The binder, an antibody Fv, covered a mostly helical surface on the La-type RNA-binding domain of LHP1 from Cryptococcus neoformans, where aromatic side chains lay beside polar and charged ones. All structures and outcomes here were computed rather than measured, with each verdict on binding drawn from a predicted interface score.

Target: VPNLDPLRFYVLGQVEYYFSMQNLAMDFFLRQQMDSEGWIDIAMIASFNRIKSLTPETSIVRECMILSNYLEVREDKVRLSGAESHRWVLP

Starting design: VH: EVQLVQSGAEVKKPGESLKISCKGSGYTFTDYFIGWVRQMPGKGLEWMGDIYIRISGAYYSEKFKVQVTISADKSISTAYLQWSSLKASDTAMYYCARTLRMFPNEFAYWGQGTLVTVSS VL: DIVMTQTPLSLSVTPGQPASISCRSSQSFLDDDGSISLHWYLQKPGQSPQLLIYEASNRFEGVPDRFSGSGSGTDFTLKISRVEAEDVGVYYCMQFFKPPRTFGQGTKVEIK

Folding the sequences together gives this model.
Amino acid sequence: VPNLDPLRFYVLGQVEYYFSMQNLAMDFFLRQQMDSEGWIDIAMIASFNRIKSLTPETSIVRECMILSNYLEVREDKVRLSGAESHRWVLP
Amino acid sequence: EVQLVQSGAEVKKPGESLKISCKGSGYTFTDYFIGWVRQMPGKGLEWMGDIYIRISGAYYSEKFKVQVTISADKSISTAYLQWSSLKASDTAMYYCARTLRMFPNEFAYWGQGTLVTVSS
Amino acid sequence: DIVMTQTPLSLSVTPGQPASISCRSSQSFLDDDGSISLHWYLQKPGQSPQLLIYEASNRFEGVPDRFSGSGSGTDFTLKISRVEAEDVGVYYCMQFFKPPRTFGQGTKVEIK
């Protein structure tokens, strides 16, 4: 992977926060975006103002998500990896 | 009970190296950003750079990016600010600060500061 | 870089009187979700900075309710409804709408 924008650390931290217990316990909107398997569109995450203030490029957001040990990326979607993948899906 | 405890005051000569520390406690050290802020005598606050501890990745102010190195040792919950060759103009108070939440925004918890004096 | 300009740079206040400090940004802050990454700090004499107001208007835990923040776009205000002796020090705004983080130059508040 070519070198990323030096701001990628902020993007990585921000996306990991969105999927953290600190956020998900109270972020009903994000949980509503999850499908039954926990997947959310990366483009939807990339559209958040906090992310747009760091980068306009969805591809950078995707690259950062791939670097995270907490996140699983498939095609254009992201979810929590492993045993946590379904924990926050709404009934 | 979040605490950031910085290393003690330093008196150095120009050309010497220096590494000052900021030890975090009362929280999961790897989950947050730590920033470094300089305050020259009688002057305002200047942001120097941030580090995301989990990946040891740092982003620097343009002014400071070739002047200092920001790093961390996760095993002892400690962030560092270091110079390879100090100048008299590096005389200042240096603060570390942790973000309020697990994402980069406001600084909420501040270290007590480390005074660095560089004189011949 | 976004430049934050504070006015006044110095303020001398009779105890019990109100104080108001302005912070203006060189760029407008757009915010679709109500979040405004503009923060206020107080540095008391001989002490580290301490967070007072985050995201323009939220008081940090433990901050007395005589402190309030407001503003949007390019203009932000910190108000102290009744200044007390313990409120002396230098007040700073800081933004993180976009990297790099930038502080205002500070407003020194002292008692007459």

Numbering runs sequentially along each chain. Binder residues are marked VH or VL, and unmarked residues belong to the target. Initially, VH CDR1 and CDR2 covered Phe9, Tyr10 and Glu16, VH CDR3 reached Gln14, Tyr17 and Gln22, and VL touched Tyr10 and Asn49.

## Variant 1

VH p.Met102Glu + VL p.Ser35Asp ranked level with the starting design, which remained the current lead. The methionine had hydrogen-bonded to Gln22 through its backbone, whereas the glutamate used its side chain and also lay against Tyr17. VL position 35 made no lasting target contact in either form.

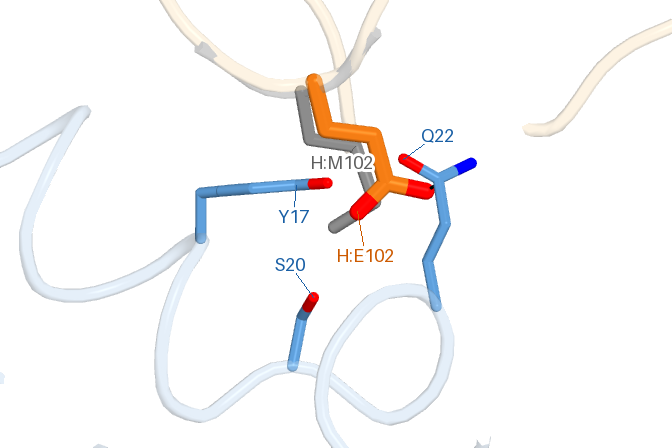
VH p.Met102Glu beside Tyr17, Ser20 and Gln22, with the old side chain gray, the new one orange and target residues blue. Each close-up shows one of several predicted models, with close polar atoms joined by dashes; the text follows the consensus of the predictions, so the two can differ.

## Variant 2

With VH p.Met102Glu + VL p.Leu30Asp, predicted affinity fell. The glutamate kept the backbone bond to Gln22 and added a hydrogen bond to Ser20, while neither residue at VL position 30 steadily touched the target. Since the glutamate had just been tolerated, losing a leucine that supported VL CDR1 was a possible cause.

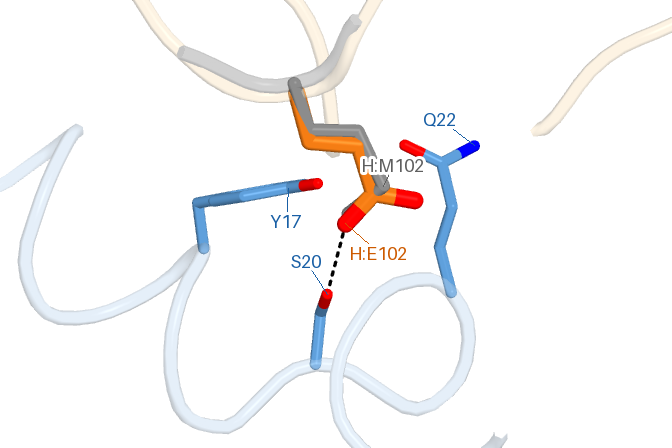
VH p.Met102Glu near Tyr17, Ser20 and Gln22.

## Variant 3

VH p.Gly57Leu + VH p.Ala58Met + VL p.Asp32Ser ranked far lower. The two small VH residues had only grazed Phe9, and VL Asp32 had hydrogen-bonded to Asn49. The variant could not be placed reliably on the target, so crowding in VH CDR2 was only a plausible explanation.

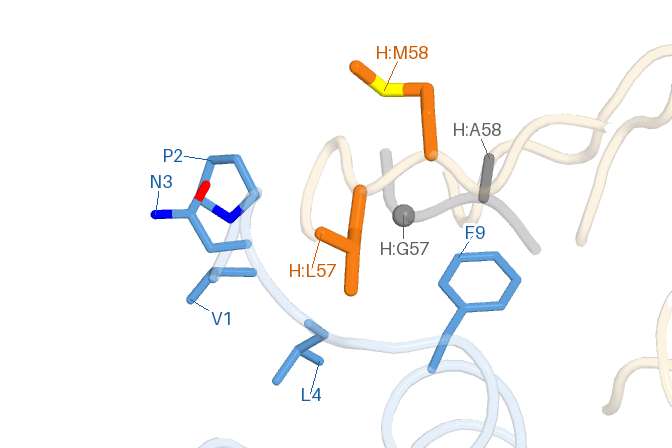
VH p.Gly57Leu + VH p.Ala58Met with Val1, Leu4 and Phe9.

## Variant 4

VH p.Phe33Val was far inferior by the score. The phenylalanine had rested against Phe9, Tyr10 and Gly13, and valine yielded no dependable complex. A glycine leaves room on a helix surface for a broad ring, and the short, branched valine probably could not fill that space.

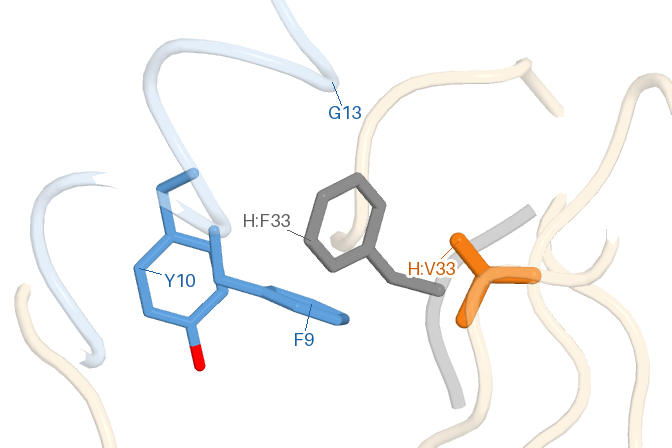
VH p.Phe33Val beside Phe9, Tyr10 and Gly13.

## Variant 5

Predicted affinity rose with VH p.Phe103Gly, which became the current lead. The ring had contacted Gln14 and Tyr17, whereas glycine merely brushed Gly13 and Tyr17. Neighboring VH Pro104 now reached Gln14, suggesting that the bulky ring had kept VH CDR3 from settling against the helix.

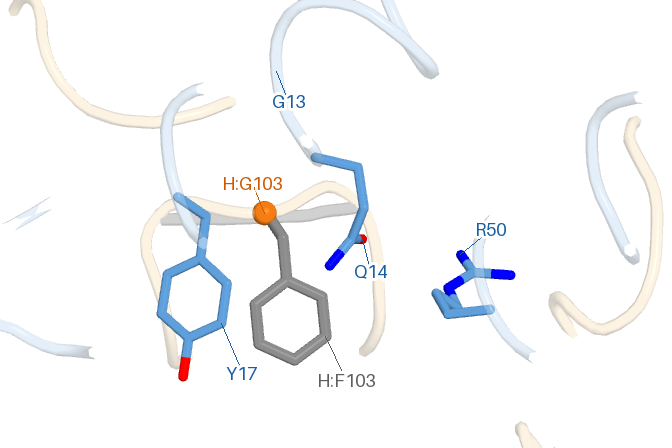
VH p.Phe103Gly with Gly13, Gln14, Tyr17 and Arg50.

## Variant 6

VH p.Met102Glu + VL p.Asp32Ser + VL p.Asp33Lys ranked higher and was carried forward. The glutamate traded methionine's contact with Tyr17 for a hydrogen bond to Ser20 and kept the backbone bond to Gln22. Both VL aspartates had only skimmed Asn49; the serine did likewise, but the lysine bonded to it through its backbone. These polar contacts may have helped, although no mutation could be credited alone.

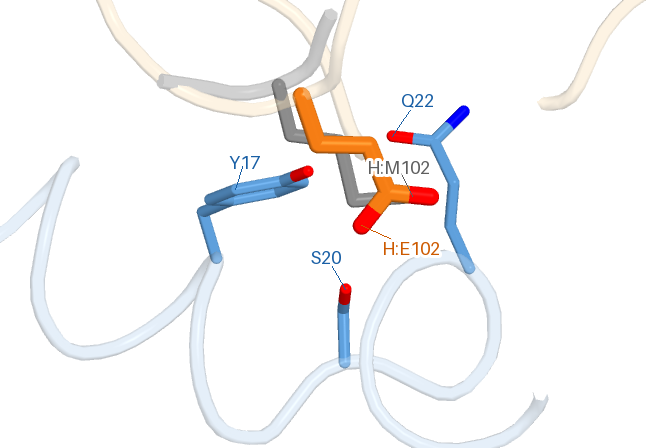
VH p.Met102Glu alongside Tyr17, Ser20 and Gln22.

## Variant 7

After VH p.Gly57Ile + VH p.Ala58Met, predicted affinity fell sharply. Isoleucine reached Val1, Leu4 and Phe9 where glycine had made little contact, and methionine stayed as marginal as alanine. Elsewhere, VH Tyr52 lost Leu12, and backbone bonds to Arg50 and Asn49 disappeared. As suspected in variant 3, added bulk here may have displaced the binder.

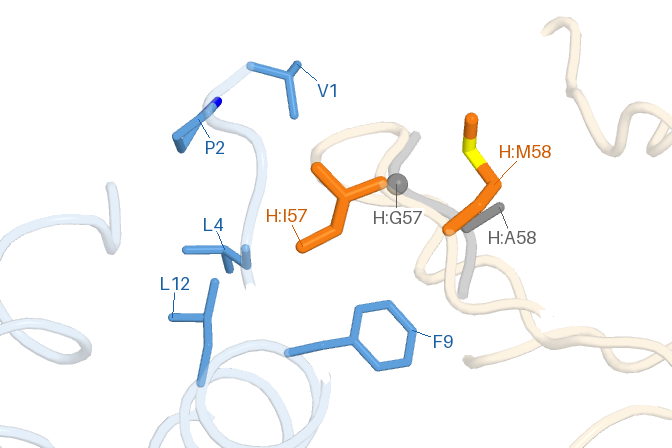
VH p.Gly57Ile + VH p.Ala58Met near Val1, Leu4, Phe9 and Leu12.

## Variant 8

VL p.Ser37Gln left the ranking about unchanged and was not kept. The longer glutamine lay against Arg50, which serine had scarcely reached, and VH Asn105 gained hydrogen bonds to Gln14 and Arg50. Losses elsewhere, including the bond from VH Pro104 to Arg50, apparently offset these gains.

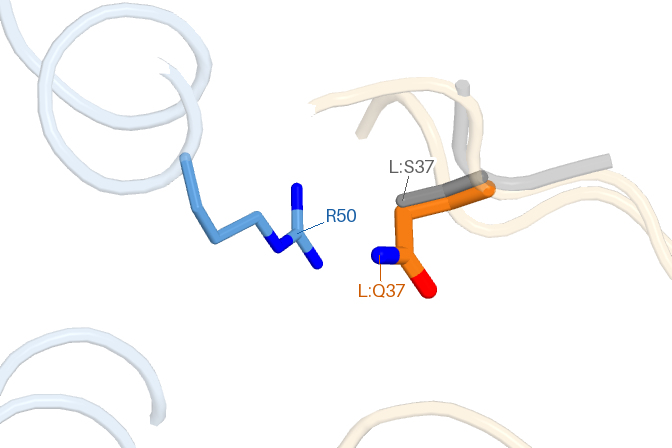
VL p.Ser37Gln beside Arg50.

## Variant 9

VH p.Ile51Ser + VH p.Arg54Phe ranked far below the current lead. Phenylalanine still touched Glu16 and Tyr70, but an uncharged ring could not reproduce arginine's salt bridge to Glu16. That loss was the likeliest cause, though VH position 51, hardly touching Phe9 in either form, may have mattered for loop support.

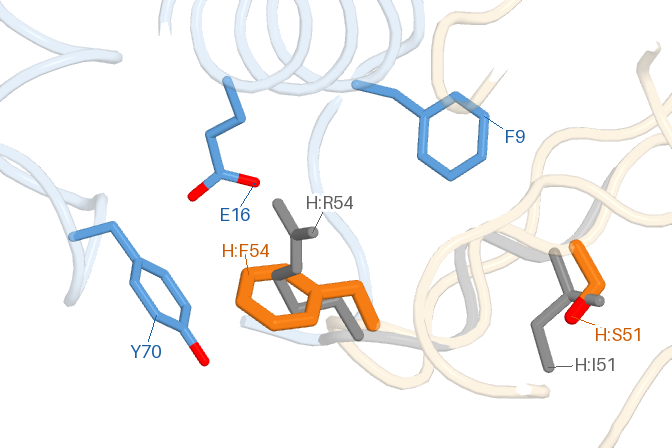
VH p.Ile51Ser + VH p.Arg54Phe with Phe9, Glu16 and Tyr70.

## Variant 10

Predicted affinity held steady with VL p.Gly34Gln, so the current lead stood. Where glycine had grazed Asn49, glutamine hydrogen-bonded to that residue's backbone and leaned on Phe48. VL Lys33 lost its own bond to Asn49, so the loop seemed to exchange one attachment for another.

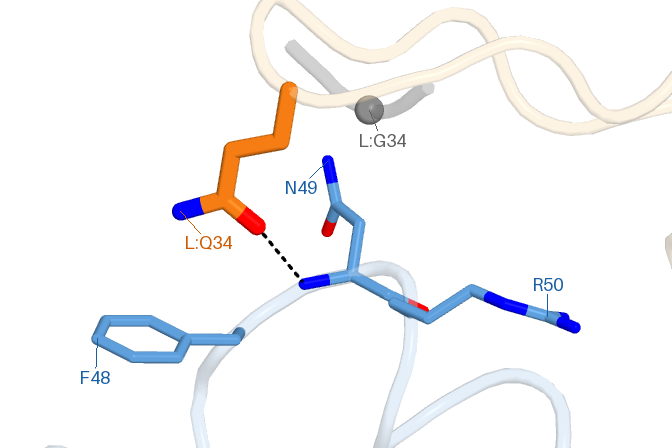
VL p.Gly34Gln near Phe48, Asn49 and Arg50, with the previous binder superimposed on the new pose.

## Variant 11

VH p.Gly103Glu + VH p.Asn105His was comparable by the score and was not adopted. Both positions had been largely disengaged. The glutamate now hydrogen-bonded to Gln14 and contacted Tyr17, and the histidine bonded to Arg50, while VL Lys33 lost its bond to Asn49. The contacts did not clearly explain the lack of gain.

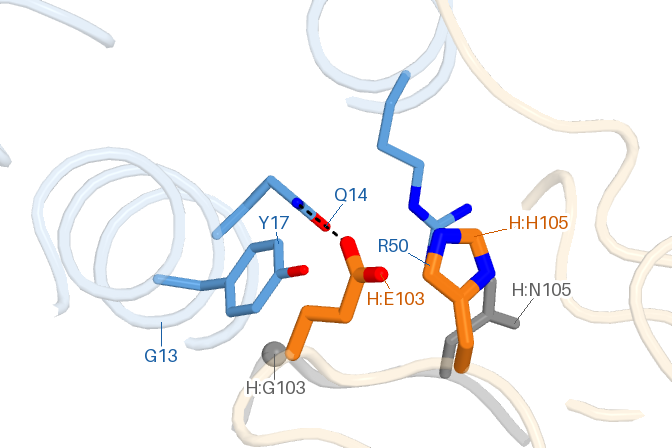
VH p.Gly103Glu + VH p.Asn105His with Gly13, Gln14, Tyr17 and Arg50.

## Variant 12

VH p.Arg54Phe + VH p.Gly103Ile + VL p.Phe96Tyr ranked much lower and gave no trustworthy model of the complex. The mutations removed the salt-bridge partner of Glu16, returned hydrophobic bulk to VH position 103, and added a hydroxyl to a ring that had lain against Tyr10. Any could have contributed, though the arginine's loss echoed variant 9.

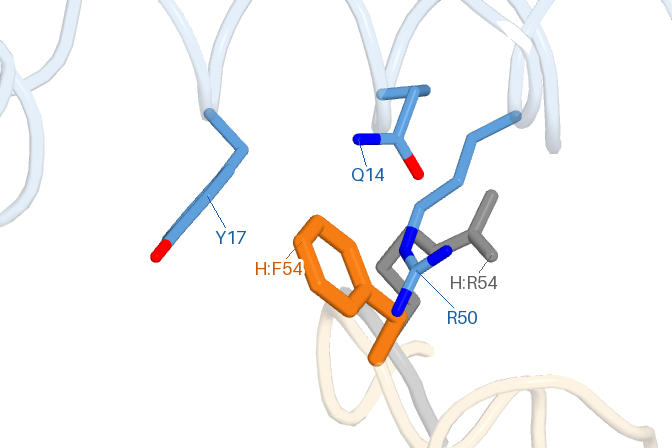
VH p.Arg54Phe, with Gln14, Tyr17 and Arg50 drawn and the previous binder overlaid on the new pose.

## Variant 13

With VH p.Glu102Phe + VH p.Asn105Ile + VL p.Pro99Ala, predicted affinity fell steeply. Phenylalanine spread across Glu16, Tyr17, Ser20 and Tyr70 but lacked glutamate's hydrogen bond to Ser20. Isoleucine newly reached Tyr17, while alanine largely gave up proline's contact with Tyr10. VH Phe33 and VH Tyr52 both lost Phe9, suggesting that new hydrophobic contacts came at the expense of the central fit.

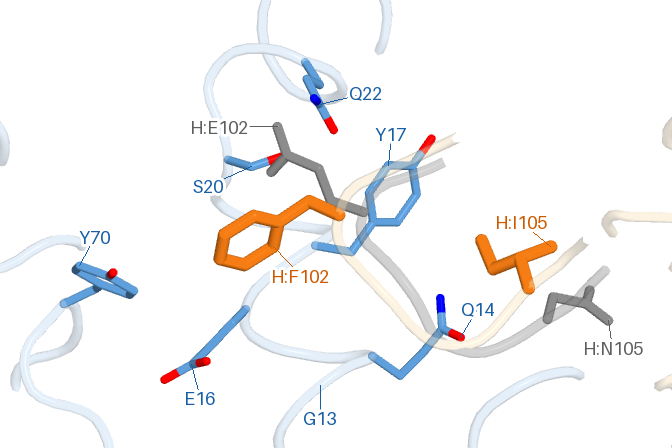
VH p.Glu102Phe + VH p.Asn105Ile near Glu16, Tyr17, Ser20, Gln22 and Tyr70.

## Variant 14

VH p.Gly103Glu + VL p.Lys33Asp was slightly superior by the score and became the current lead. Unlike glycine, glutamate hydrogen-bonded to Gln14 and rested on Tyr17, plausibly suiting this partly polar site. The restored VL aspartate gave up lysine's backbone bond to Asn49. Because the same glutamate brought no net gain in variant 11, the credit stayed with the pair.

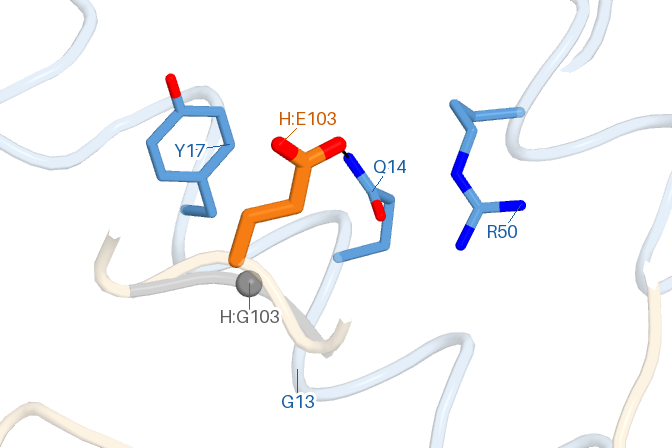
VH p.Gly103Glu beside Gly13, Gln14, Tyr17 and Arg50.

## Variant 15

VL p.Pro99Leu ranked slightly lower. Leucine kept proline's contact with Tyr10 but exchanged Leu54 for Pro6, and VL Phe97 no longer packed against Ser53. Proline's rigid ring may have held VL CDR3 in a somewhat better shape.

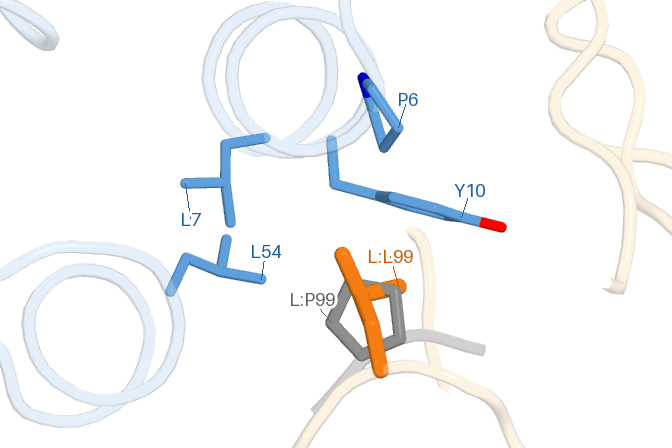
VL p.Pro99Leu with Pro6, Leu7, Tyr10 and Leu54.

## Variant 16

VH p.Tyr32Ser + VH p.Asp50Trp proved far inferior by the score, and its bound arrangement was uncertain. The tyrosine had hydrogen-bonded to Gln22 and the aspartate to Tyr10. Serine may have been too short and tryptophan too large to take over, but their effects were not separated.

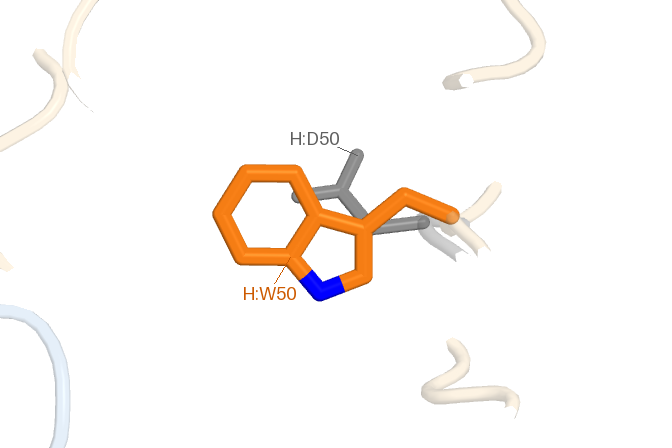
VH p.Asp50Trp with the previous binder overlaid on the new pose and no target residue near enough to draw.

## The overall best

Variant 14 was the best design and ranked far higher than the start, with a confidently predicted interface. Its net mutations were VH p.Met102Glu + VH p.Phe103Glu + VL p.Asp32Ser.

Final design: VH: EVQLVQSGAEVKKPGESLKISCKGSGYTFTDYFIGWVRQMPGKGLEWMGDIYIRISGAYYSEKFKVQVTISADKSISTAYLQWSSLKASDTAMYYCARTLREEPNEFAYWGQGTLVTVSS VL: DIVMTQTPLSLSVTPGQPASISCRSSQSFLDSDGSISLHWYLQKPGQSPQLLIYEASNRFEGVPDRFSGSGSGTDFTLKISRVEAEDVGVYYCMQFFKPPRTFGQGTKVEIK

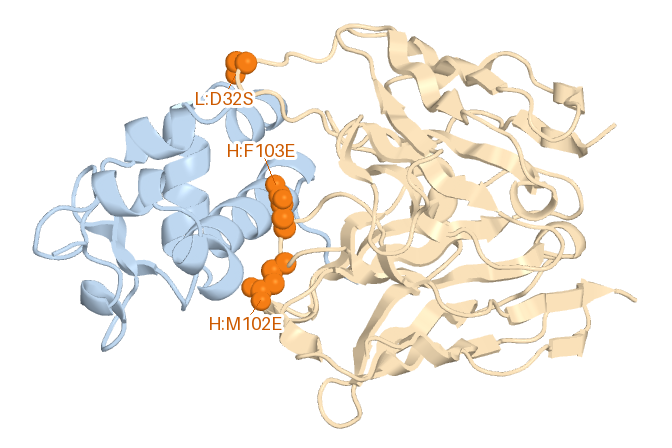
The final complex, with the target pale blue, the binder pale orange and side chains that differ from the start as orange spheres.

The predictions favored rings around Phe9, Tyr10 and Gly13, supplied by VH Phe33, VH Tyr52, VH Tyr59, VH Pro104, VL Phe96 and VL Pro99. Polar partners completed the fit: VH Asp50 for Tyr10, positively charged VH Arg54 for Glu16, and VH Tyr32 and the backbone of VH Glu102 for Gln22. At VH position 103, glycine or a glutamate able to bond to Gln14 was preferred to phenylalanine.

They disfavored shrinking VH Phe33, as well as combinations that enlarged VH positions 57 and 58, replaced VH Arg54 or VH Asp50 with aromatics, or added hydrophobic bulk to VH CDR3. Extra contacts near Asn49 and Arg50 did little for predicted affinity when existing ones were lost in exchange.